Engineer: The target is a cyclin N-terminal domain-containing protein from Nostocales, possibly just one domain of it.

Target sequence: MDNALEKLIKQLHSIRLPNNVANEIIKLGKDVYDYLLVKIDDPSLSEYQIINLLRILYQMRYHNIQDFIKKVFLFTQDERINVRSTASLLAICLFKTSLYLKKEFNELNNMPLYQERLIQLLDNSLAMGLHQTIRQQVETFIEDKI

The starting design is a 76-residue minibinder: DEEDELSEEEQEKIIKMFKKKKKRLKKKLKALLKYYRENKGKMTDEQRKKVIKLMVKIAHKASDAYFEIIYHKFRQ

Co-folded model of the target and the binder:
Amino acid sequence: MDNALEKLIKQLHSIRLPNNVANEIIKLGKDVYDYLLVKIDDPSLSEYQIINLLRILYQMRYHNIQDFIKKVFLFTQDERINVRSTASLLAICLFKTSLYLKKEFNELNNMPLYQERLIQLLDNSLAMGLHQTIRQQVETFIEDKI
Amino acid sequence: DEEDELSEEEQEKIIKMFKKKKKRLKKKLKALLKYYRENKGKMTDEQRKKVIKLMVKIAHKASDAYFEIIYHKFRQ
């Protein structure tokens, strides 16, 4: 595996996503995206490396978005509140965007099939605990029942 | 290098920047969607695919901006 990529991933341990590192990873293209979808499961990754990888994958998501959606859904159940909160917000953003795009362009047809599953996952993430700002977003989303 | 934490003023500037970006992108998307609806009958299949791809990109970037607004509030 590319040593340069490993060094970039190592720099993602900070609370802030370093924009220069994110941009370098994004410039590496679709093959790196597919690799990172698998790499994010590496148990050696720290909490902030996972969060920052989710954010990078979200910025790159124009490719293979169904696999990314599945990954985000799994992380909504993560035992670490910061990972769980970030994933829950991403799940809402992905769903709202897919509804808009389906309504306008009939793209991302699979996302409406996941609505009940997403609501169930978000209900469970609420029960596990979420940061206040994210909890409010999740509660509003469920209440609106899009 | 930079500290792990931003000051409240720096975080507010970032949030304001993303709010402006979100507003600009949504306005651009609305205008492009209007253009597409009015002109798609005159477009080739390839031209339609290009415009749709651009609109999808803009929608994703607007969603990115929304995520950043909430995420930066969450980190405060």
């Amino acid at each position: 595996m590319d040593n340069a990529l490993e060094k970039l991933i190592k720099q993602l341990h900070s609370i802030r996503l370093p924009n220069n590192v994110a941009n370098e990873i994004i410039k590496l293209g679709k093959d790196v995206y597919d690799y990172l979808l698998v790499k994010i499961d590496d148990p050696s990754l720290s909490e902030y490396q996972i969060i920052n990888l989710l954010r990078i994958l979200y910025q790159m998501r124009y490719h293979n978005i169904q696999d990314f959606i599945k990954k985000v859904f799994l992380f909504t159940q993560d035992e670490r509140i910061n990972v769980r909160s970030t994933a829950s917000l991403l799940a809402i953003c992905l769903f709202k965007t897919s509804l808009y795009l389906k309504k306008e362009f009939n793209e991302l047809n699979n996302m409406p099939l996941y609505q009940e599953r997403l609501i169930q996952l978000l209900d469970n993430s609420l029960a596990m605990g979420l940061h206040q700002t994210i909890r409010q977003q999740v509660e509003t989303f469920i209440e609106d029942k899009i | 290098d930079e500290e792990d934490e931003l000051s409240e003023e720096e975080q507010e500037k970032i949030i304001k920047m993303f709010k402006k970006k979100k507003k600009r992108l949504k306005k651009k998307l609305k205008a492009l969607l209007k253009y597409y609806r009015e002109n798609k009958g005159k477009m080739t299949d390839e031209q339609r695919k290009k415009v749709i791809k651009l609109m999808v990109k803009i929608a994703h970037k607007a969603s990115d901006a929304y995520f950043e607004i909430i995420y930066h509030k969450f980190r405060q």

How does it sit?

Analyst: Every structure and binding effect here is a prediction from modeling, not a measurement. The binder's second helix lies across a largely helical site, with its Phe67 among target Arg55, Tyr58, Thr86, Leu89, Leu90 and Cys93. Binder Asp64 and Glu68 form salt bridges with target Arg61 and Arg55, respectively. The first helix reaches target Tyr100, Glu104 and Phe105. Each mutant is compared with the template, the best design so far.

Engineer: What does M55I do? Binder Met55 rests against target Phe105.

Analyst: It is predicted to bind better and becomes the template. Ile55 keeps that contact, while binder His60 loses target Tyr62. A stiffer, branched hydrophobic side chain may suit the aromatic ring, though the contacts show no obvious gain.

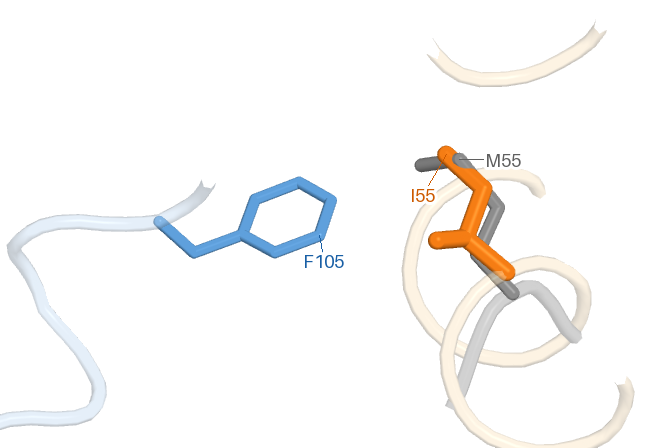
M55I beside target Phe105, with the old side chain gray, the new one orange and target residues blue. These views use one predicted model apiece and draw its polar contacts as dashes; the text counts only contacts that most of the models share.

Engineer: What about E3L with I70Q? Binder Glu3 has no lasting contact, and Ile70 touches target Leu89 and Gln137.

Analyst: The calculation disfavors the pair. Leu3 only grazes target Arg16, while Gln70 keeps the old contacts and adds a hydrogen bond to target Gln137. That doesn't explain the decline, and neither mutation can be singled out.

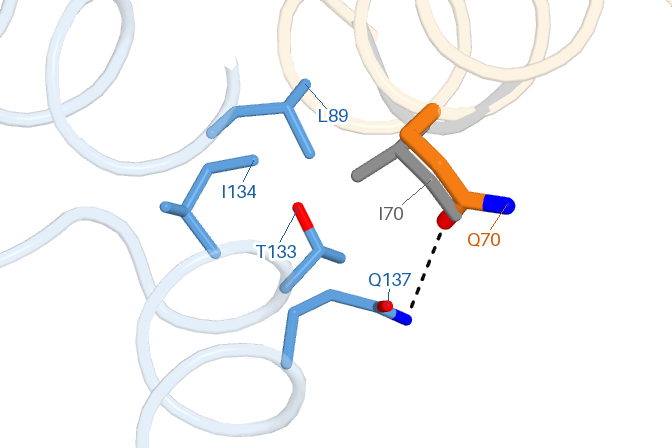
I70Q with target Leu89, Thr133, Ile134 and Gln137.

Engineer: And A59D, D64N and R75Y? In the template, Ala59 touches target Leu101 and Asp64 pairs with target Arg61. Arg75 meets target Ile15 and hydrogen-bonds to target Tyr48 and Asn82.

Analyst: This mutant is predicted to bind worse. Asp59 hydrogen-bonds to target Thr97, Asn64 to target Arg61, and Tyr75 to the backbone of target Ile15. These bonds may not repay the lost salt bridge and the cost of a charge near a hydrophobic patch.

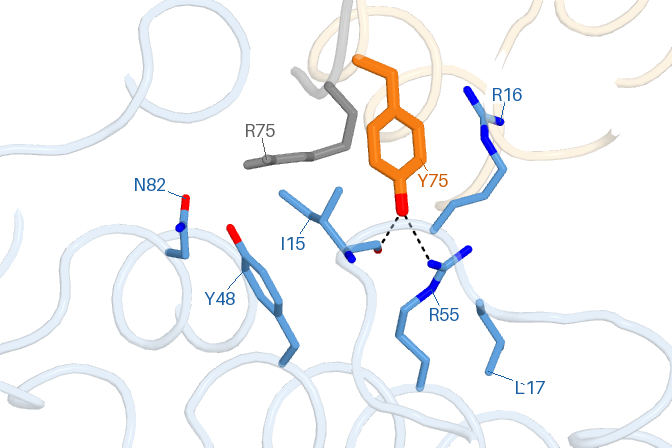
R75Y with target Ile15, Arg16, Tyr48 and Asn82.

Engineer: How about R37N with F67I? Binder Arg37 forms a salt bridge with target Glu104, and Phe67 nestles among target Arg55, Tyr58, Leu89, Leu90 and Cys93.

Analyst: Predicted binding is worse, and the binder shifts. Asn37 only brushes target Glu104, and Ile67 no longer reaches target Leu90. Losing the charge pair or underfilling the pocket could each contribute.

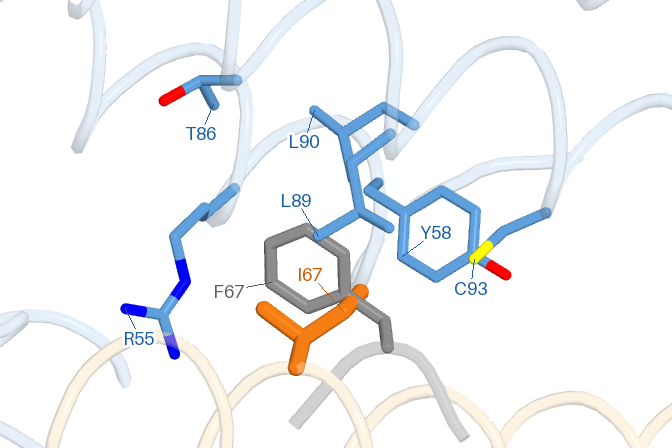
F67I with target Arg55, Tyr58, Thr86, Leu89, Leu90 and Cys93.

Engineer: What happens with H60Q? Binder His60 lies against target Arg61, with a backbone hydrogen bond between them.

Analyst: Predicted binding is about unchanged, so the template stays. Gln60 meets target Thr97 instead. Binder Ser63 gains a hydrogen bond to the backbone of target Cys93, but binder Arg37 loses its salt bridge. Gains and losses may cancel.

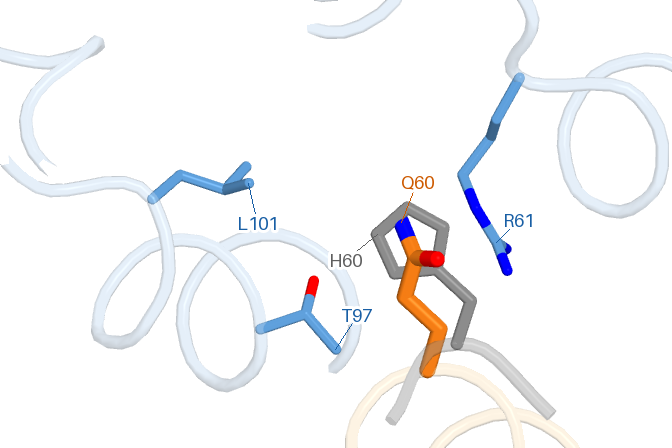
H60Q with target Arg61, Thr97 and Leu101.

Engineer: What if I70Q comes with F74M? Binder Ile70 touches target Leu89 and Gln137, and Phe74 touches target Ser85, His131 and Ile134.

Analyst: The calculation favors this pair, and both enter the template. Gln70 again hydrogen-bonds to target Gln137. Met74 keeps target His131 and Ile134, and binder Lys73 gains target Thr133. Flexible methionine may fit this patch more easily than a ring. Since I70Q also appears in a disfavored mutant, its hydrogen bond alone guarantees nothing.

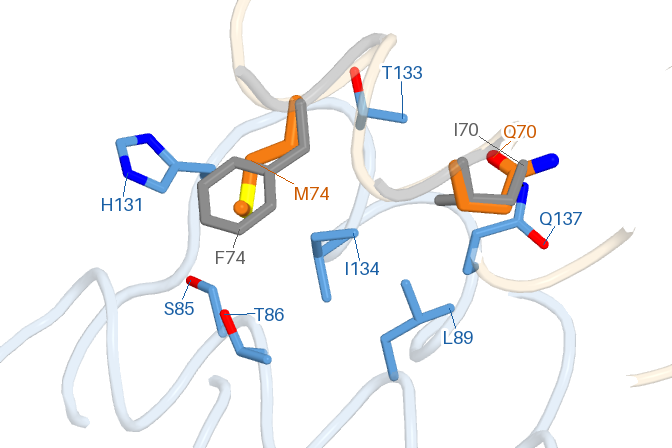
F74M and I70Q with target Leu89, His131, Ile134 and Gln137.

Engineer: Now take H60Q, S63M and D64E. Binder His60 and Asp64 both engage target Arg61, and Ser63 hydrogen-bonds to target Tyr58 and Thr97.

Analyst: Together they are predicted to bind better, and all are carried forward. Gln60 stays against target Arg61, and Met63 lies on target Cys93 and Lys96. Glu64 keeps the salt bridge and also rests against target Tyr58, Gln59 and Arg61. H60Q alone is neutral, so the longer side chains at 63 and 64 plausibly help by covering more surface, though their shares are unknown.

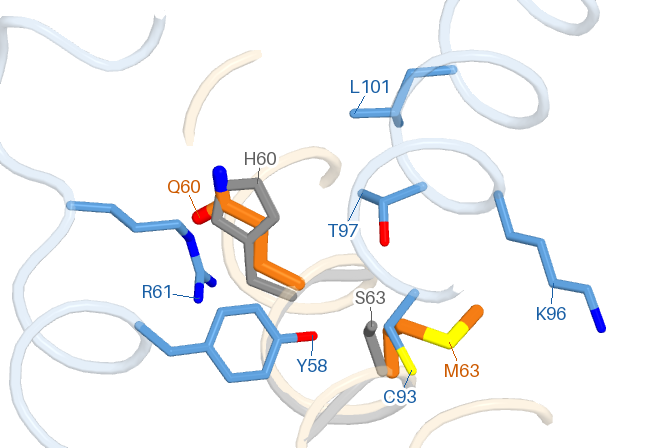
S63M and H60Q with target Tyr58, Arg61, Cys93, Lys96 and Thr97.

Engineer: What of Y36F, E64I and M74E? Binder Tyr36 touches target Phe105, Glu64 has that salt bridge and its neighboring contacts, and Met74 touches target His131 and Ile134.

Analyst: That mutant is predicted to bind far worse. The model finds no reliable placement, so there are no new contacts to read. Removing a charge partner for target Arg61 and putting an acid beside target Ile134 are both plausible costs.

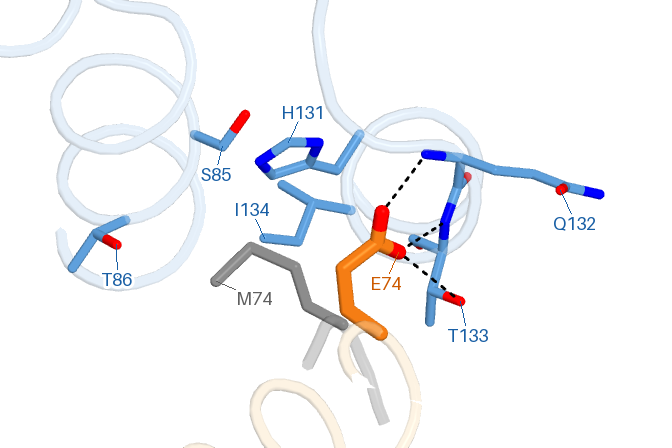
M74E with target Ser85, Thr86, His131 and Ile134.

Engineer: And Y36I alone, replacing the binder tyrosine beside target Phe105?

Analyst: It is disfavored by the calculation. Ile36 makes no persistent contact, and binder Leu33 loses target Tyr100. Isoleucine is probably too short to reach where the ring does.

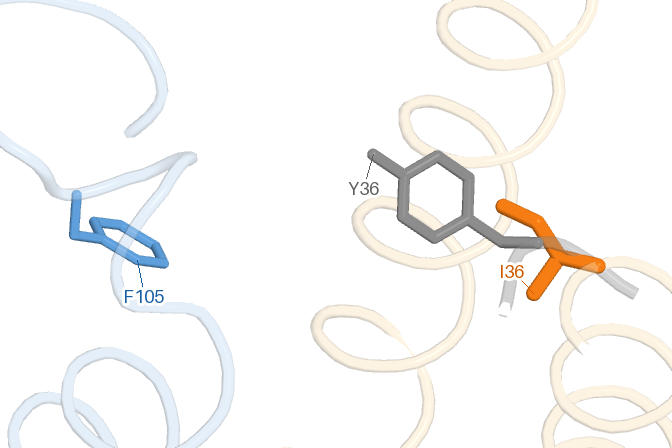
Y36I beside target Phe105.

Engineer: How do D4R, I52V and K73W fare? Binder Asp4 touches target Ser14, Ile52 touches target Phe105, and Lys73 skims target Thr133.

Analyst: Predicted binding is far worse, with no dependable arrangement of the complex. Arg4 might be repelled by target Arg16, valine offers less surface, and tryptophan might crowd its neighbors, but these are guesses.

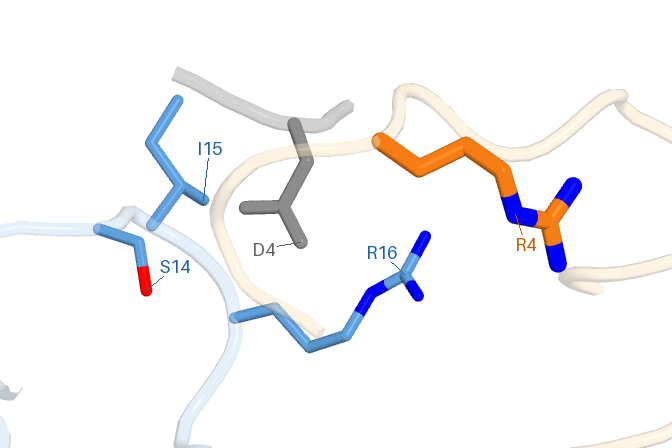
D4R with target Ser14, Ile15 and Arg16, the mutant laid onto the template's pose.

Engineer: Consider L29T, L33N and Y66Q. Both binder leucines touch target Tyr100, and Leu33 also meets target Glu104. Tyr66 contacts target Cys93 and hydrogen-bonds to target Gln137.

Analyst: The calculation disfavors them, and the binder moves. Thr29 loses contact and Asn33 hardly reaches target Tyr100. Gln66 meets target Leu89 and Gln137 and hydrogen-bonds to target Thr133. New salt bridges form elsewhere, but binder Arg37 loses its own. Small polar residues likely cover the target's tyrosine ring poorly.

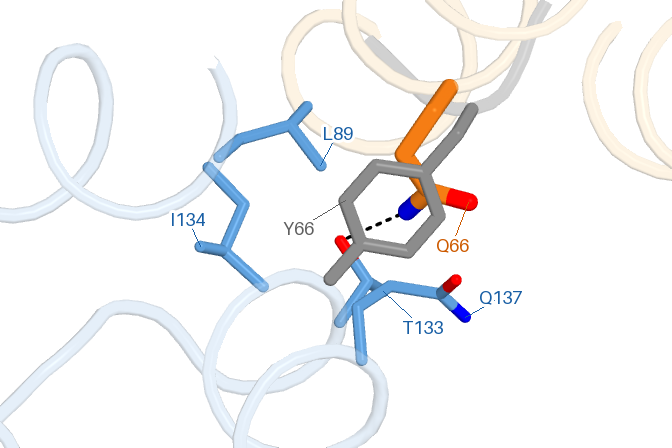
Y66Q with target Leu89, Thr133, Ile134 and Gln137, the old binder laid onto the new pose.

Engineer: What about L29F, where binder Leu29 meets target Tyr100?

Analyst: It is predicted to bind worse. Phe29 still touches that tyrosine, but binder Leu33 loses it, and binder Ala59 loses target Leu101. The bulkier ring may disturb the neighboring packing.

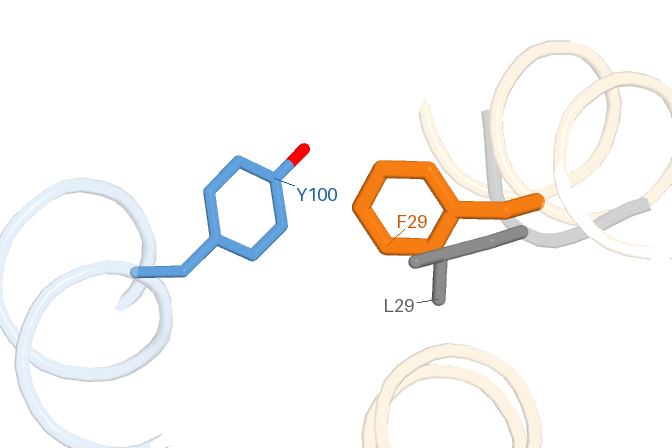
L29F beside target Tyr100.

Engineer: And D4E, R37E and Y66F? Binder Asp4 touches target Ser14, Arg37 pairs with target Glu104, and Tyr66 engages target Cys93 and Gln137.

Analyst: This combination is strongly disfavored by the calculation, and the pose changes. Glu4 has no stable contact, and Glu37 just grazes target Tyr100. Phe66 lies against target Leu89, Thr133, Ile134 and Gln137 but has no hydroxyl for hydrogen bonding. The charge reversal at 37 is a suspect, though this mutant doesn't isolate it.

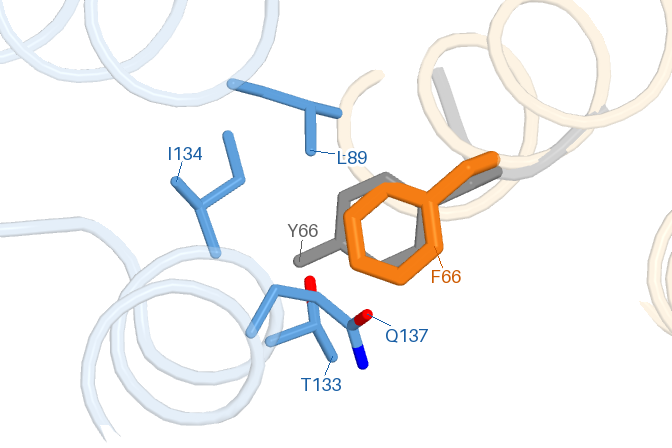
Y66F with target Leu89, Thr133, Ile134 and Gln137, the old binder laid onto the new pose.

Engineer: What does M74N do, given that binder Met74 sits against target His131 and Ile134?

Analyst: It is predicted to bind far worse, and the model cannot place the binder with confidence. Phenylalanine and methionine both settle here, while neither the asparagine nor the glutamate mutant does, suggesting the patch needs a sizable nonpolar side chain.

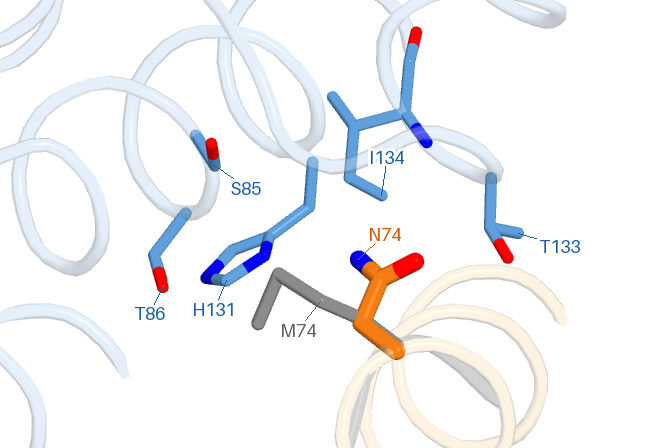
M74N with target Ser85, His131 and Ile134, the mutant laid onto the template's pose.

Engineer: And R37E by itself, at the salt bridge to target Glu104?

Analyst: The calculation strongly disfavors it. Glu37 holds no contact, binder Leu33 loses target Glu104, and binder Phe67 loses target Tyr58. Attraction probably turns into repulsion, which could also account for much of the decline in the combined R37E mutant.

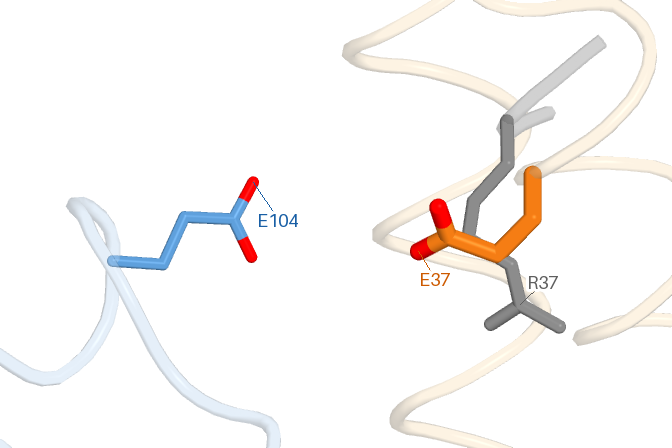
R37E beside target Glu104.

Engineer: What about E3L with L29F? Binder Glu3 has no regular partner, and Leu29 touches target Tyr100.

Analyst: The pair is predicted to bind far worse. Neither new residue holds a contact, and binder Leu33 also loses target Tyr100. The decline exceeds that of L29F alone, so E3L seems to add a cost, though its contacts don't show why.

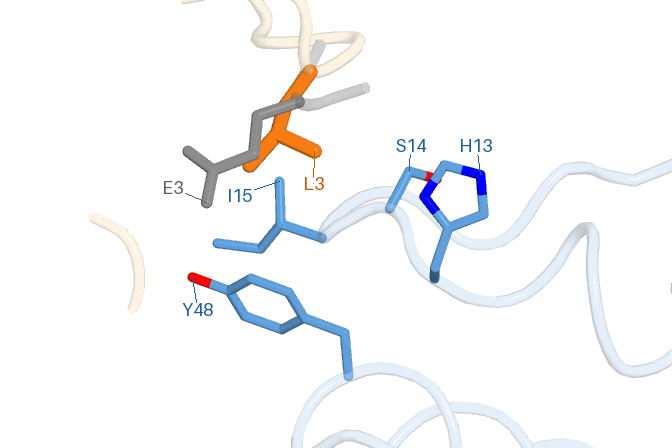
E3L with target His13, Ser14, Ile15 and Tyr48.

Engineer: How about K26M and I52K? Binder Lys26 makes no consistent contact, and Ile52 touches target Phe105.

Analyst: The calculation is roughly indifferent, and the template stays. Met26 also remains unengaged. Lys52 keeps target Phe105 and adds a salt bridge to target Glu107, while binder Leu33 and Ala59 lose their template contacts with target Tyr100 and Leu101. Lysine's hydrocarbon stem probably stands in for isoleucine.

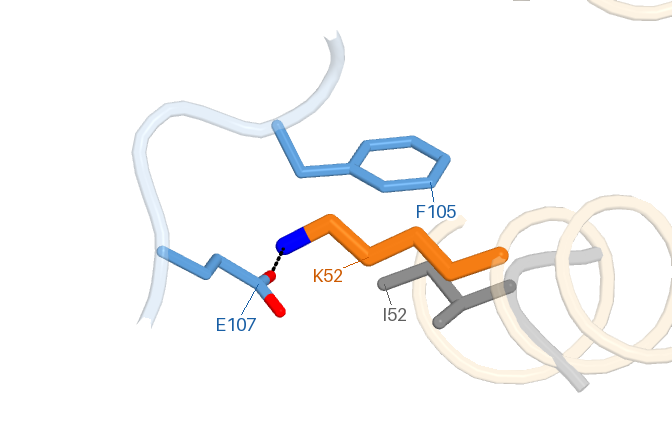
I52K with target Phe105 and Glu107.

Engineer: Take Y66Q, Y71F and R75Y. Binder Tyr66 engages target Cys93 and Gln137, Tyr71 touches target Ile51, Arg55 and Thr86, and Arg75 touches target Ile15.

Analyst: Predicted binding is much the same, so none is kept. Gln66 loses contact, Phe71 keeps the old partners and adds target Ile15, and Tyr75 also meets that isoleucine. The ring at 71 seems to matter more than its hydroxyl, and Tyr66 may be dispensable, unless gains mask its loss.

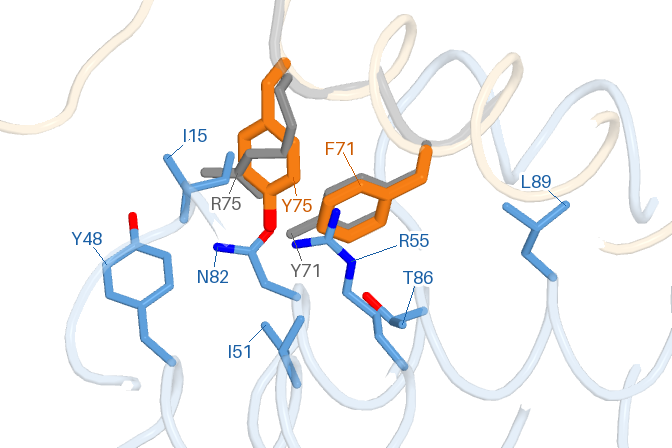
Y71F and R75Y with target Ile15, Ile51, Arg55 and Thr86.

Engineer: And D4L, L33Y and M63N? Binder Asp4 touches target Ser14, Leu33 touches target Tyr100 and Glu104, and Met63 touches target Cys93 and Lys96.

Analyst: This mutant is predicted to bind worse. Leu4 adds target Ile15, Tyr33 loses contact, and Asn63 trades its packing for a hydrogen bond to target Thr97. Binder Arg37 loses its salt bridge, and binder Tyr36 and Ile55 leave target Phe105. A loosened first helix or reduced coverage at 63 could be responsible.

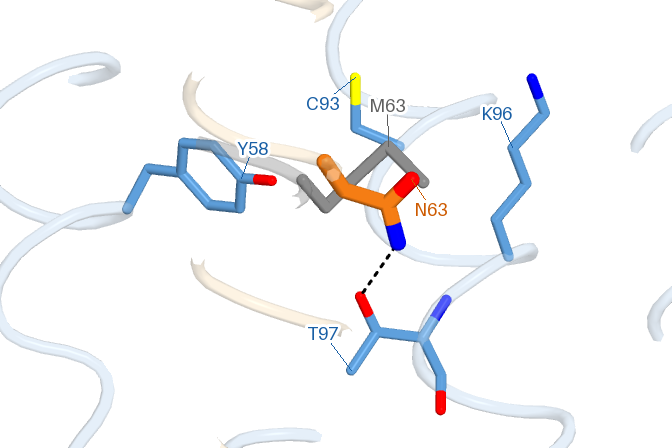
M63N with target Tyr58, Cys93, Lys96 and Thr97.

Engineer: Which design comes out best overall?

Analyst: The template carrying M55I, H60Q, S63M, D64E, I70Q and F74M. It is predicted to bind far better than the start, with a confidently modeled interface.

Its sequence is: DEEDELSEEEQEKIIKMFKKKKKRLKKKLKALLKYYRENKGKMTDEQRKKVIKLIVKIAQKAMEAYFEIQYHKMRQ

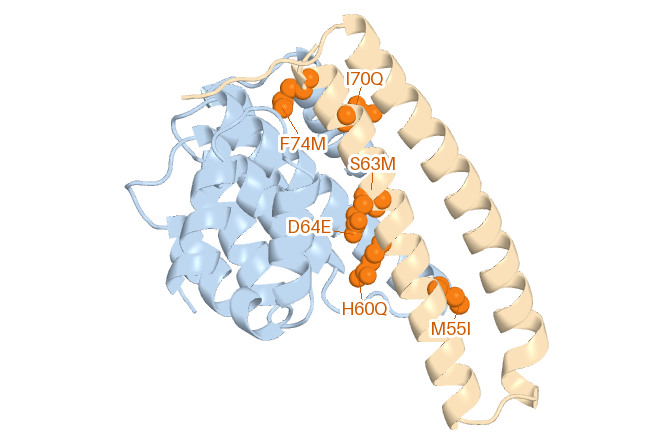
The whole final complex, target pale blue and binder pale orange, with side chains that differ from the start as orange spheres.

Engineer: So what does this target want from a binder?

Analyst: The predictions favor a second helix with Phe67 in the central pocket, an aromatic ring at 71, and methionine at 74 against target His131 and Ile134. The best design adds Met63 over target Cys93 and Lys96, Gln70 bonded to target Gln137, and acids at 64 and 68 facing target Arg61 and Arg55. Evidence for these comes mostly from combined mutations or modeled contacts.

At the other end, they favor leucines at binder positions 29 and 33 against target Tyr100, Tyr36 and Ile55 against target Phe105, and Arg37 opposite target Glu104. Binder positions 52, 60, 66 and 75 appear more forgiving.

Above all, the predictions argue against an acid at 37 or a short polar residue at 74. They also disfavor phenylalanine at 29, isoleucine at 36 and, less directly, leucine at 3. New hydrogen bonds do not reliably improve predicted binding when packing or a salt bridge is given up.